Designing an antibody against Csm2

The surface this antibody covers is a patch of helices and flanking loops, with both charged and hydrophobic side chains. It belongs to the CRISPR system Cms protein Csm2, from Chloroflexota. All structures here are predictions, and every effect on binding is computed from them rather than measured.

Target sequence: MKMANAQPFDLQQIDRIIREGHPETLVEVSRELGERLARGGLTTHQLRNLYGEIRRIMMEVEQAEAEASGGSSKLSPRVWWRILLLKPRMAYQASRIQRRDNPMLLLKEVLERAIDQIQEDSKRFHRFVDFVEAILAYHRYYQEGRQG

Starting antibody Fv: VH: EVKLHQSGAELVNPGASVKISCKAPGYLFGTSPTEWVKQRPGHGLEWIGEIQPSTNVTNYNEKFKDKATFTADTSSNTAYMQLSSLTSDDSAVYYCAKDNFVYWGQGTTVTVSS VL: DIELTQSPSSMYASLGERVTITCKASQDIEDQVNWFQQKPGKSPKTLIYHADWLMDGVPSRFSGSGSGQDYSLIISSLEFEDMGIYYCLQSDLYPVTFGGGTKLELK

Computed backbone of the complex, before any changes:
């Protein structure tokens, strides 16, 4: 069954993904967003540039987790600083599209809400990365499905 | 199916104001601008402007910037357009649209009596 | 403002006929063209998004094509339910503008 899932998401559903760790919401929202971004013409290259920085941050988080005793889920101030800097990076990427129809702006609004919910918690950052990866996966699915 | 619901028809006196509402599903309300469009016989369709509810950023067609005012209420997922100083030229069907004109409301007929 | 010129302004066509409606923009609009259908007394129904993306629930006989300044809506085999007025719109630059419409009537 093709996604018959006109189930609406709202920005509060992003809180359920990041703060609450609700996997069904992650899948549903990432699918709907992925389709809207693909229909709006956002390229895989634009998404990959953002994801590259996210992946580098995740490697640093994973290394810190491997070195810790496992008692704390708090992100270091340096890591948290890098996560917050994703916001101006997205703003810069959105500004490069000087047209009214700007799908990067839609992505920016969603991901900024998601970042706000991380609140220096490494488990929530893992969920944020899962969410971005799911968006990328569905974006590619709809981009290629349109061809054929 | 996605439904945008607009407020009902209005019969109003010249010089008055009217406020039209457009309710959208939550996922659509906060993640796309609400667009407003005027349709009259002989004048085609005209874009009035838009409001992005998540930021309250507005963009008005210059033709309508002194006629229309947009607001949004995130608690009810409802956007509003107020038309002021009504004249017979304002008699029209007014549509809202969402998701870059993918979804359209049912329209609101405004009739300015003479 | 970007001017959209639709052609023809009206036409008669027979059931089963291939119908082509064109929309020419006064400048490059980067495929930011939607096509919608409006029946008398009804709200617009979007058929094609961004030049060639067929919307869910729209019959496969509809398609869109074009680039730059020149765009087309194609109905491969006309059906009775396709009568109505067809519009293009550009959403690339402010202000958003609309074509003048094409009235499609049964011959």

Numbering runs sequentially along each chain, with no antibody scheme applied. Antibody residues are marked heavy or light, and all others belong to the target. Each variant is compared with the parent sequence, the best design up to that point.

1. Problem: What does light p.Ser91Gly do in CDR-L3? Solution: Predicted binding is improved, and the change is kept. The starting antibody has no reliable docked position, whereas the variant settles with light Gly91 grazing target Arg100 and Asp101. Removing the side chain may let the loop approach, though such faint contacts explain little.

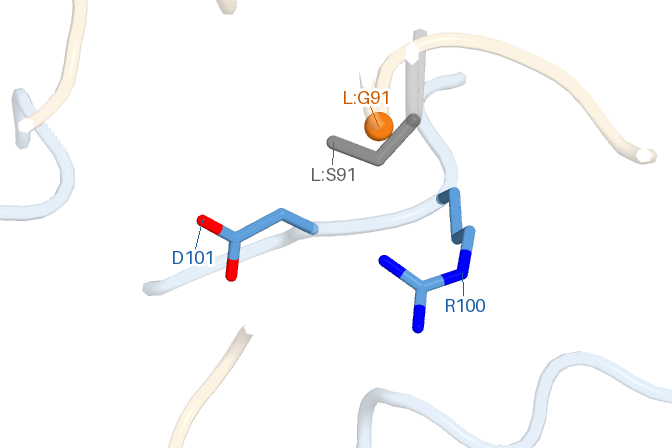
Light p.Ser91Gly beside target Arg100 and Asp101, with the old side chain gray, the new one orange and target residues blue. Here and below, any dashes link polar atoms that lie close in one sampled model; only those that persist from model to model count as bonds in the text.

2. Problem: How does light p.His50Leu fare in CDR-L2? Solution: It scores below the parent sequence. The histidine hydrogen-bonds to target Asp101 and the Arg39 backbone, and rests against Gly40. Leucine's side chain can form neither bond, which may be why the variant has no dependable placement.

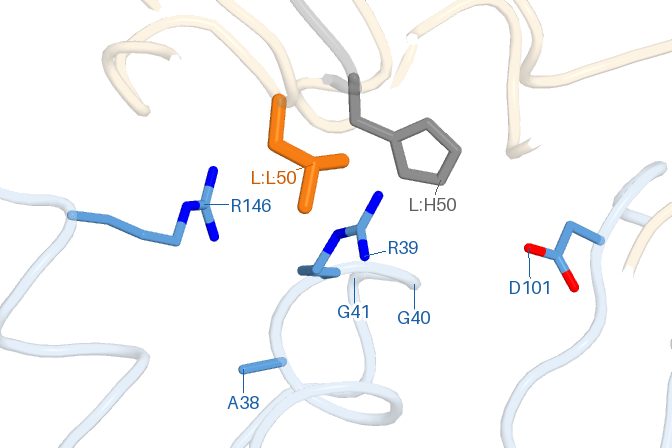
Light p.His50Leu near target Arg39, Gly40 and Asp101.

3. Problem: What follows from heavy p.Gln52Lys in CDR-H2? Solution: Predicted affinity is much higher, and this becomes the parent sequence. Glutamine has no lasting partner, but the long, positive lysine forms a salt bridge with target Glu109. That pairing apparently outweighs the loss of light His50's bond to Asp101.

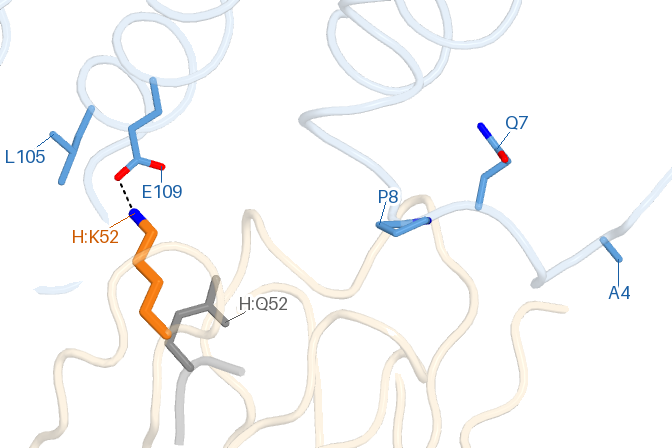
Heavy p.Gln52Lys near target Leu105 and Glu109.

4. Problem: What is the effect of heavy p.Gly30Thr in CDR-H1? Solution: It is expected to hurt and is dropped. Glycine's backbone hydrogen-bonds to target Asp10, while threonine only brushes Glu109. In this version of the loop, a branched side chain may disturb the backbone's position.

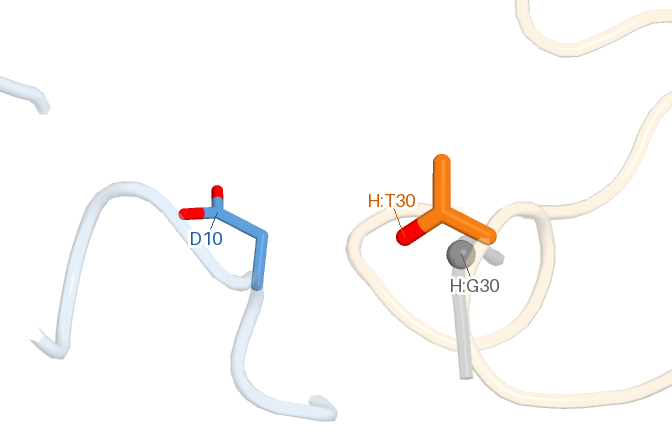
Heavy p.Gly30Thr with target Asp10.

5. Problem: How does heavy p.Tyr27Asn affect CDR-H1's fit? Solution: Predicted binding is greatly reduced. Tyrosine lies against target Phe9, Gln13 and Glu32 and hydrogen-bonds to Glu28. Asparagine instead touches Pro8, Phe9 and Asp10, bonding to the Pro8 backbone. It seems too short to span from the target's loop to its helices as the ring does.

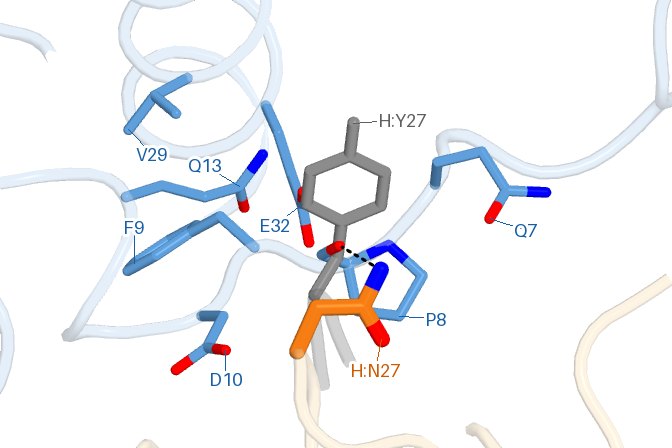
Heavy p.Tyr27Asn among target Pro8, Phe9, Asp10, Gln13 and Glu32.

6. Problem: What comes of light p.Trp53Arg + p.Asp56Arg + p.Leu93Phe, in CDR-L2 and CDR-L3? Solution: The variant scores far below the parent sequence. Light Trp53 covers target Ala38, Arg39, Tyr142 and Arg146, of which arginine retains only Arg146. Light Arg56 turns a repulsion with target Glu35 into a salt bridge but sits near positive Arg31, and light Phe93 remains peripheral. The antibody shifts, losing hydrogen bonds from light Tyr49 and His50. The missing tryptophan is a plausible cause, though it is not tested alone.

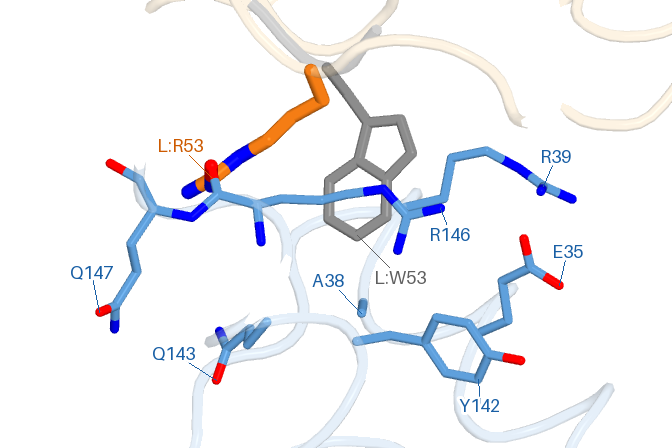
Light p.Trp53Arg near target Ala38, Arg39, Tyr142 and Arg146.

7. Problem: What about heavy p.Tyr27Arg + light p.Glu30His + light p.Asp52Asn, across CDR-H1, CDR-L1 and CDR-L2? Solution: Predicted affinity is lower. Heavy Arg27 trades the tyrosine's broad contacts for target Pro8 alone, and neutral light Asn52 gives up the salt bridge and backbone hydrogen bond to Arg146. Light His30 gains a hydrogen bond and packing with target Arg99, seemingly too little to compensate.

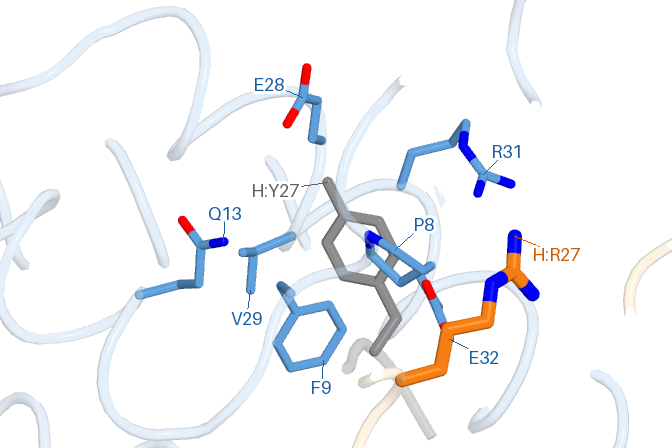
Heavy p.Tyr27Arg near target Pro8, Phe9, Gln13, Glu28 and Glu32.

8. Problem: How does heavy p.Leu28Phe + heavy p.Thr31Leu + light p.Asp31Lys perform, in CDR-H1 and CDR-L1? Solution: The combination is expected to help, and all three changes carry forward. Where heavy Leu28 skims the surface, phenylalanine nestles against target Val29, Glu32, Leu33, Arg36 and Val110. Heavy Leu31 exchanges threonine's contacts with Phe9, Leu106 and Arg36 for packing on Leu11 and Val110 and a backbone bond to Asp10. Light position 31 stays out of contact. Better hydrophobic burial is the likely explanation, but no single change can be credited.

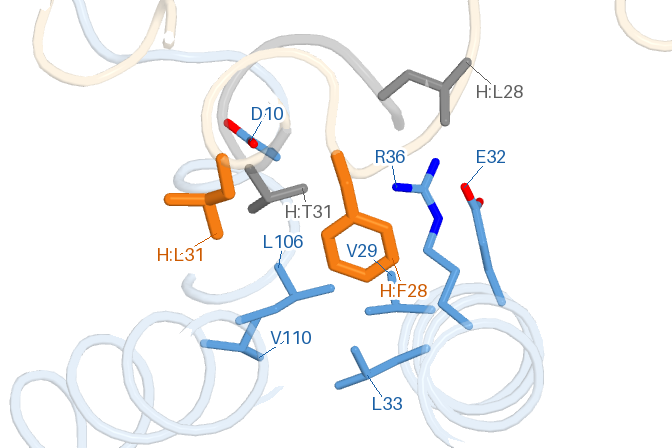
Heavy p.Thr31Leu + p.Leu28Phe among target Asp10, Val29, Leu33, Arg36 and Val110.

9. Problem: What does light p.Gln32Gly do in CDR-L1? Solution: Predicted binding is essentially unchanged, so the parent sequence stays. Glutamine's packing against target Arg99 disappears, as does light His50's bond to the Arg39 backbone. These losses may be offset by a salt bridge from light Asp92 to Arg99 and a backbone bond from heavy Phe29 to Asp10.

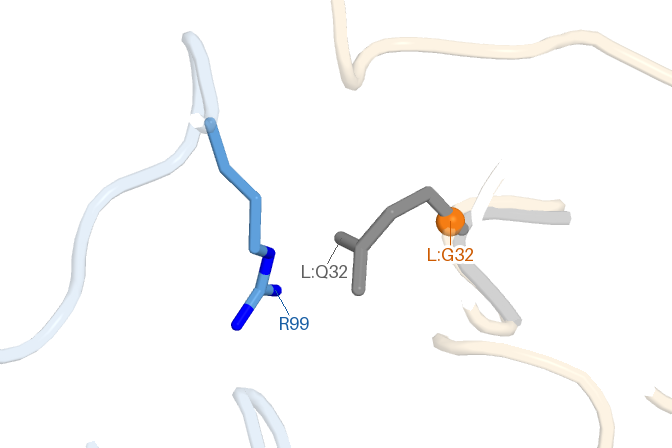
Light p.Gln32Gly with target Arg99.

10. Problem: How does CDR-H3 respond to heavy p.Asn100Leu? Solution: Predicted affinity is much lower. Asparagine hydrogen-bonds to target Arg100 and Asp101, whereas leucine merely leans on Asp101. Heavy Phe28 also loses contact with Val29, Arg36 and Val110. A nonpolar side chain appears poorly suited to this charged loop.

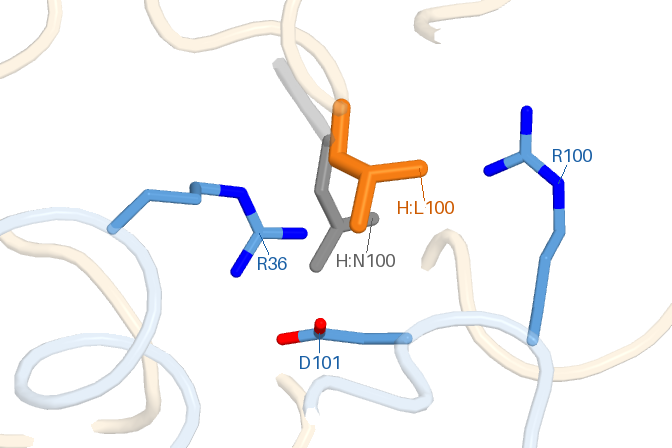
Heavy p.Asn100Leu near target Arg36, Arg100 and Asp101.

11. Problem: What results from heavy p.Phe28Gly + heavy p.Asn100Leu + light p.Tyr49Pro, in CDR-H1, CDR-H3 and the framework? Solution: This scores far below the parent sequence. Heavy Gly28 replaces the ring's packing with backbone bonding to target Pro8 and Phe9. Light Pro49 still touches Arg39 but lacks tyrosine's hydrogen bond to Asp101, and heavy Leu100 again loses its polar bonds. Since that leucine is very costly alone, the others' share is uncertain.

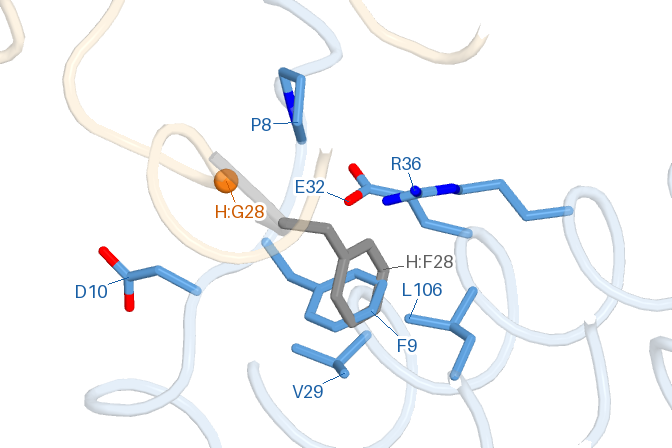
Heavy p.Phe28Gly near target Pro8, Phe9, Val29, Glu32 and Arg36.

12. Problem: Where does heavy p.Gly30Thr + heavy p.Ser32Thr + light p.Leu93Asp lead, in CDR-H1 and CDR-L3? Solution: Predicted binding is improved, giving a new parent sequence. Heavy Thr30 keeps glycine's backbone bond to target Asp10, adds another hydrogen bond to it, and packs against Pro8 and Asp10. Heavy Thr32 reaches Leu106, where serine only grazed Arg36. Light Asp93, like the leucine, hardly meets Arg100, while light Gln32 gains a bond to Arg99. Heavy p.Gly30Thr was unfavorable alone in variant 4, so either its altered neighbors now accommodate it or the accompanying changes supply the gain.

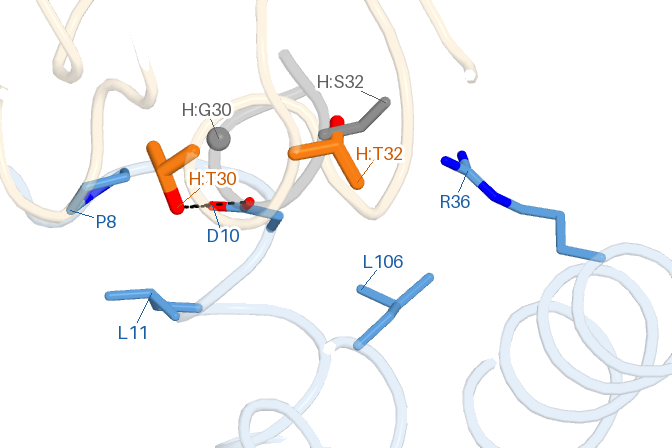
Heavy p.Gly30Thr + p.Ser32Thr near target Pro8, Asp10, Arg36 and Leu106.

13. Problem: What happens with heavy p.Leu31Phe + light p.Gly91Ala + light p.Asp92Glu, in CDR-H1 and CDR-L3? Solution: The set is expected to hurt. Heavy Phe31 adds target Ile14, Leu106 and Glu109 to leucine's contacts, but heavy Thr32 loses Leu106, heavy Phe28 loses Arg36, and heavy Tyr27 stops packing on Glu28. Both light positions forfeit their backbone hydrogen bonds to Arg100. The larger side chains may crowd both loops.

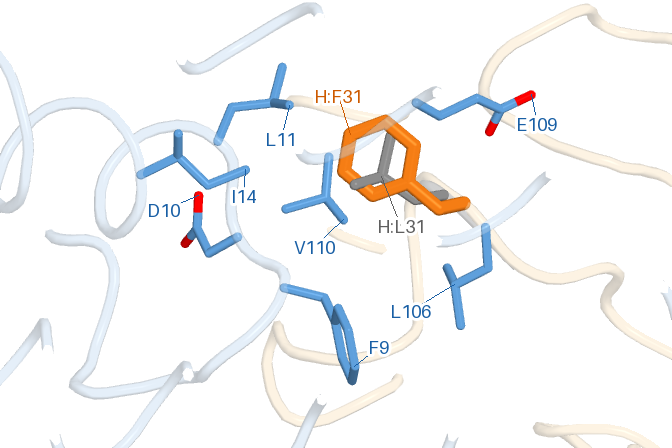
Heavy p.Leu31Phe among target Leu11, Ile14, Leu106, Glu109 and Val110.

14. Problem: How does heavy p.Phe28Ile + heavy p.Asp99Tyr + light p.Tyr49His compare, in CDR-H1, CDR-H3 and the framework? Solution: Predicted binding is sharply reduced. No trustworthy complex emerges, so only the old contacts can guide us. The variant removes heavy Phe28's buried ring, the charge behind heavy Asp99's salt bridges to target Arg36 and Arg39, and the light Tyr49 side chain that bonds to Asp101. Any of these could be responsible.

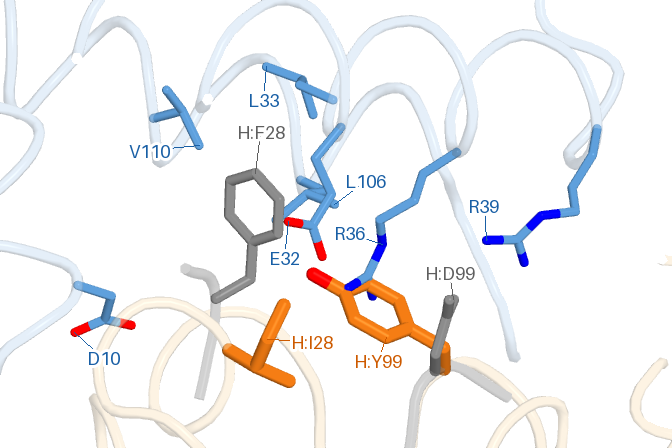
Heavy p.Phe28Ile + p.Asp99Tyr, laid onto the parent sequence's pose, near target Leu33, Arg36, Arg39 and Val110.

15. Problem: What does heavy p.Leu31Thr + p.Thr55Ser + p.Asn100Asp do across the three heavy CDRs? Solution: Predicted affinity falls a long way. Heavy Thr31 abandons leucine's packing on target Leu11 and Val110, and heavy position 55 has no stable contact either way. Heavy Asp100 forms a salt bridge with Arg100 but also sits against negative Asp101, a conflict that neutral asparagine avoids. Heavy Tyr27 loses Gln13 and Glu28 too. Lost packing and repulsion may both contribute.

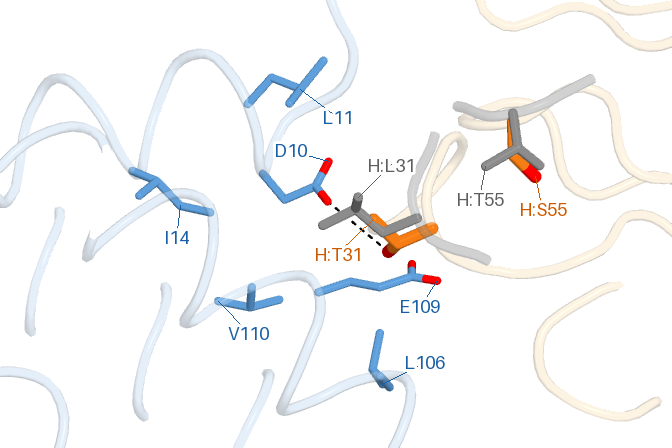
Heavy p.Leu31Thr + p.Thr55Ser, with target Leu11, Leu106, Glu109 and Val110.

16. Problem: What is the effect of heavy p.Phe28Leu + light p.Tyr49Gln + light p.Asp52Asn, in CDR-H1, the framework and CDR-L2? Solution: The variant lands far below the parent sequence. Heavy Leu28 keeps none of the ring's contacts, and light Asn52 loses the salt bridge to target Arg146. Light Gln49 still packs on Arg39 but bonds to it instead of Asp101. The antibody shifts, and heavy Tyr27 leaves Gln13 and Glu28, suggesting that several anchors loosen together.

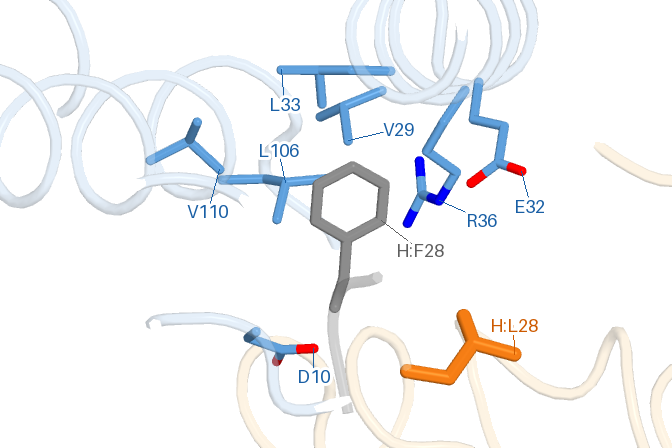
Heavy p.Phe28Leu near target Val29, Leu33, Arg36, Leu106 and Val110.

The best design is variant 12, which scores far above the start and has a confidently predicted interface. It carries heavy p.Leu28Phe + p.Gly30Thr + p.Thr31Leu + p.Ser32Thr + p.Gln52Lys and light p.Asp31Lys + p.Ser91Gly + p.Leu93Asp.

Final sequence: VH: EVKLHQSGAELVNPGASVKISCKAPGYFFTLTPTEWVKQRPGHGLEWIGEIKPSTNVTNYNEKFKDKATFTADTSSNTAYMQLSSLTSDDSAVYYCAKDNFVYWGQGTTVTVSS VL: DIELTQSPSSMYASLGERVTITCKASQDIEKQVNWFQQKPGKSPKTLIYHADWLMDGVPSRFSGSGSGQDYSLIISSLEFEDMGIYYCLQGDDYPVTFGGGTKLELK

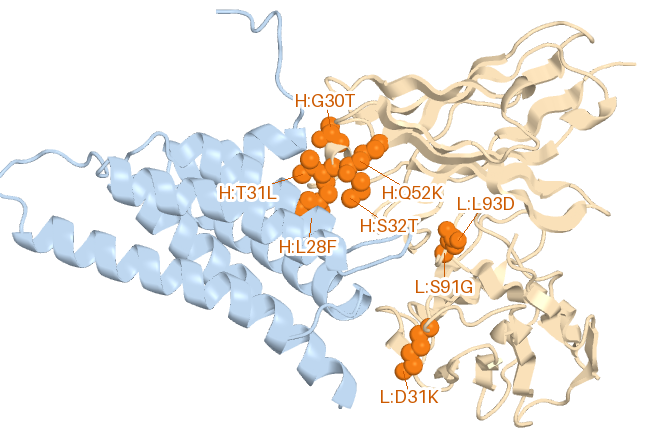
The whole final complex, with the target pale blue, the antibody pale orange and side chains that differ from the start as orange spheres.

So what does Csm2 want from a binder? The predictions favor a CDR-H1 that covers its hydrophobic patch: tyrosine at heavy 27 reaching from target Phe9 to Glu28, phenylalanine at heavy 28 against Val29, Leu33, Leu106 and Val110, and leucine at heavy 31 on Leu11. Threonines at heavy 30 and 32 fit in that setting.

Around the patch, they favor complementary charges: heavy Lys52 for target Glu109, heavy Asp99 for Arg36 and Arg39, heavy Glu35 and Glu50 for Arg100, and light Asp52 for Arg146. Neutral, polar heavy Asn100 suits the adjacent target Arg100 and Asp101, while light Gly91 lets the backbone bond to Arg100. Light Tyr49, His50 and Trp53 supply rings and hydrogen bonds around target Arg39.

The predictions argue against shrinking those aromatic residues, neutralizing the paired acids, placing leucine at heavy 100 or light 50, and enlarging light 91 and 92. Support is firmest for heavy 27, 52 and 100 and light 50 and 91, where single changes show an effect. The rest relies on combined changes or modelled contacts alone.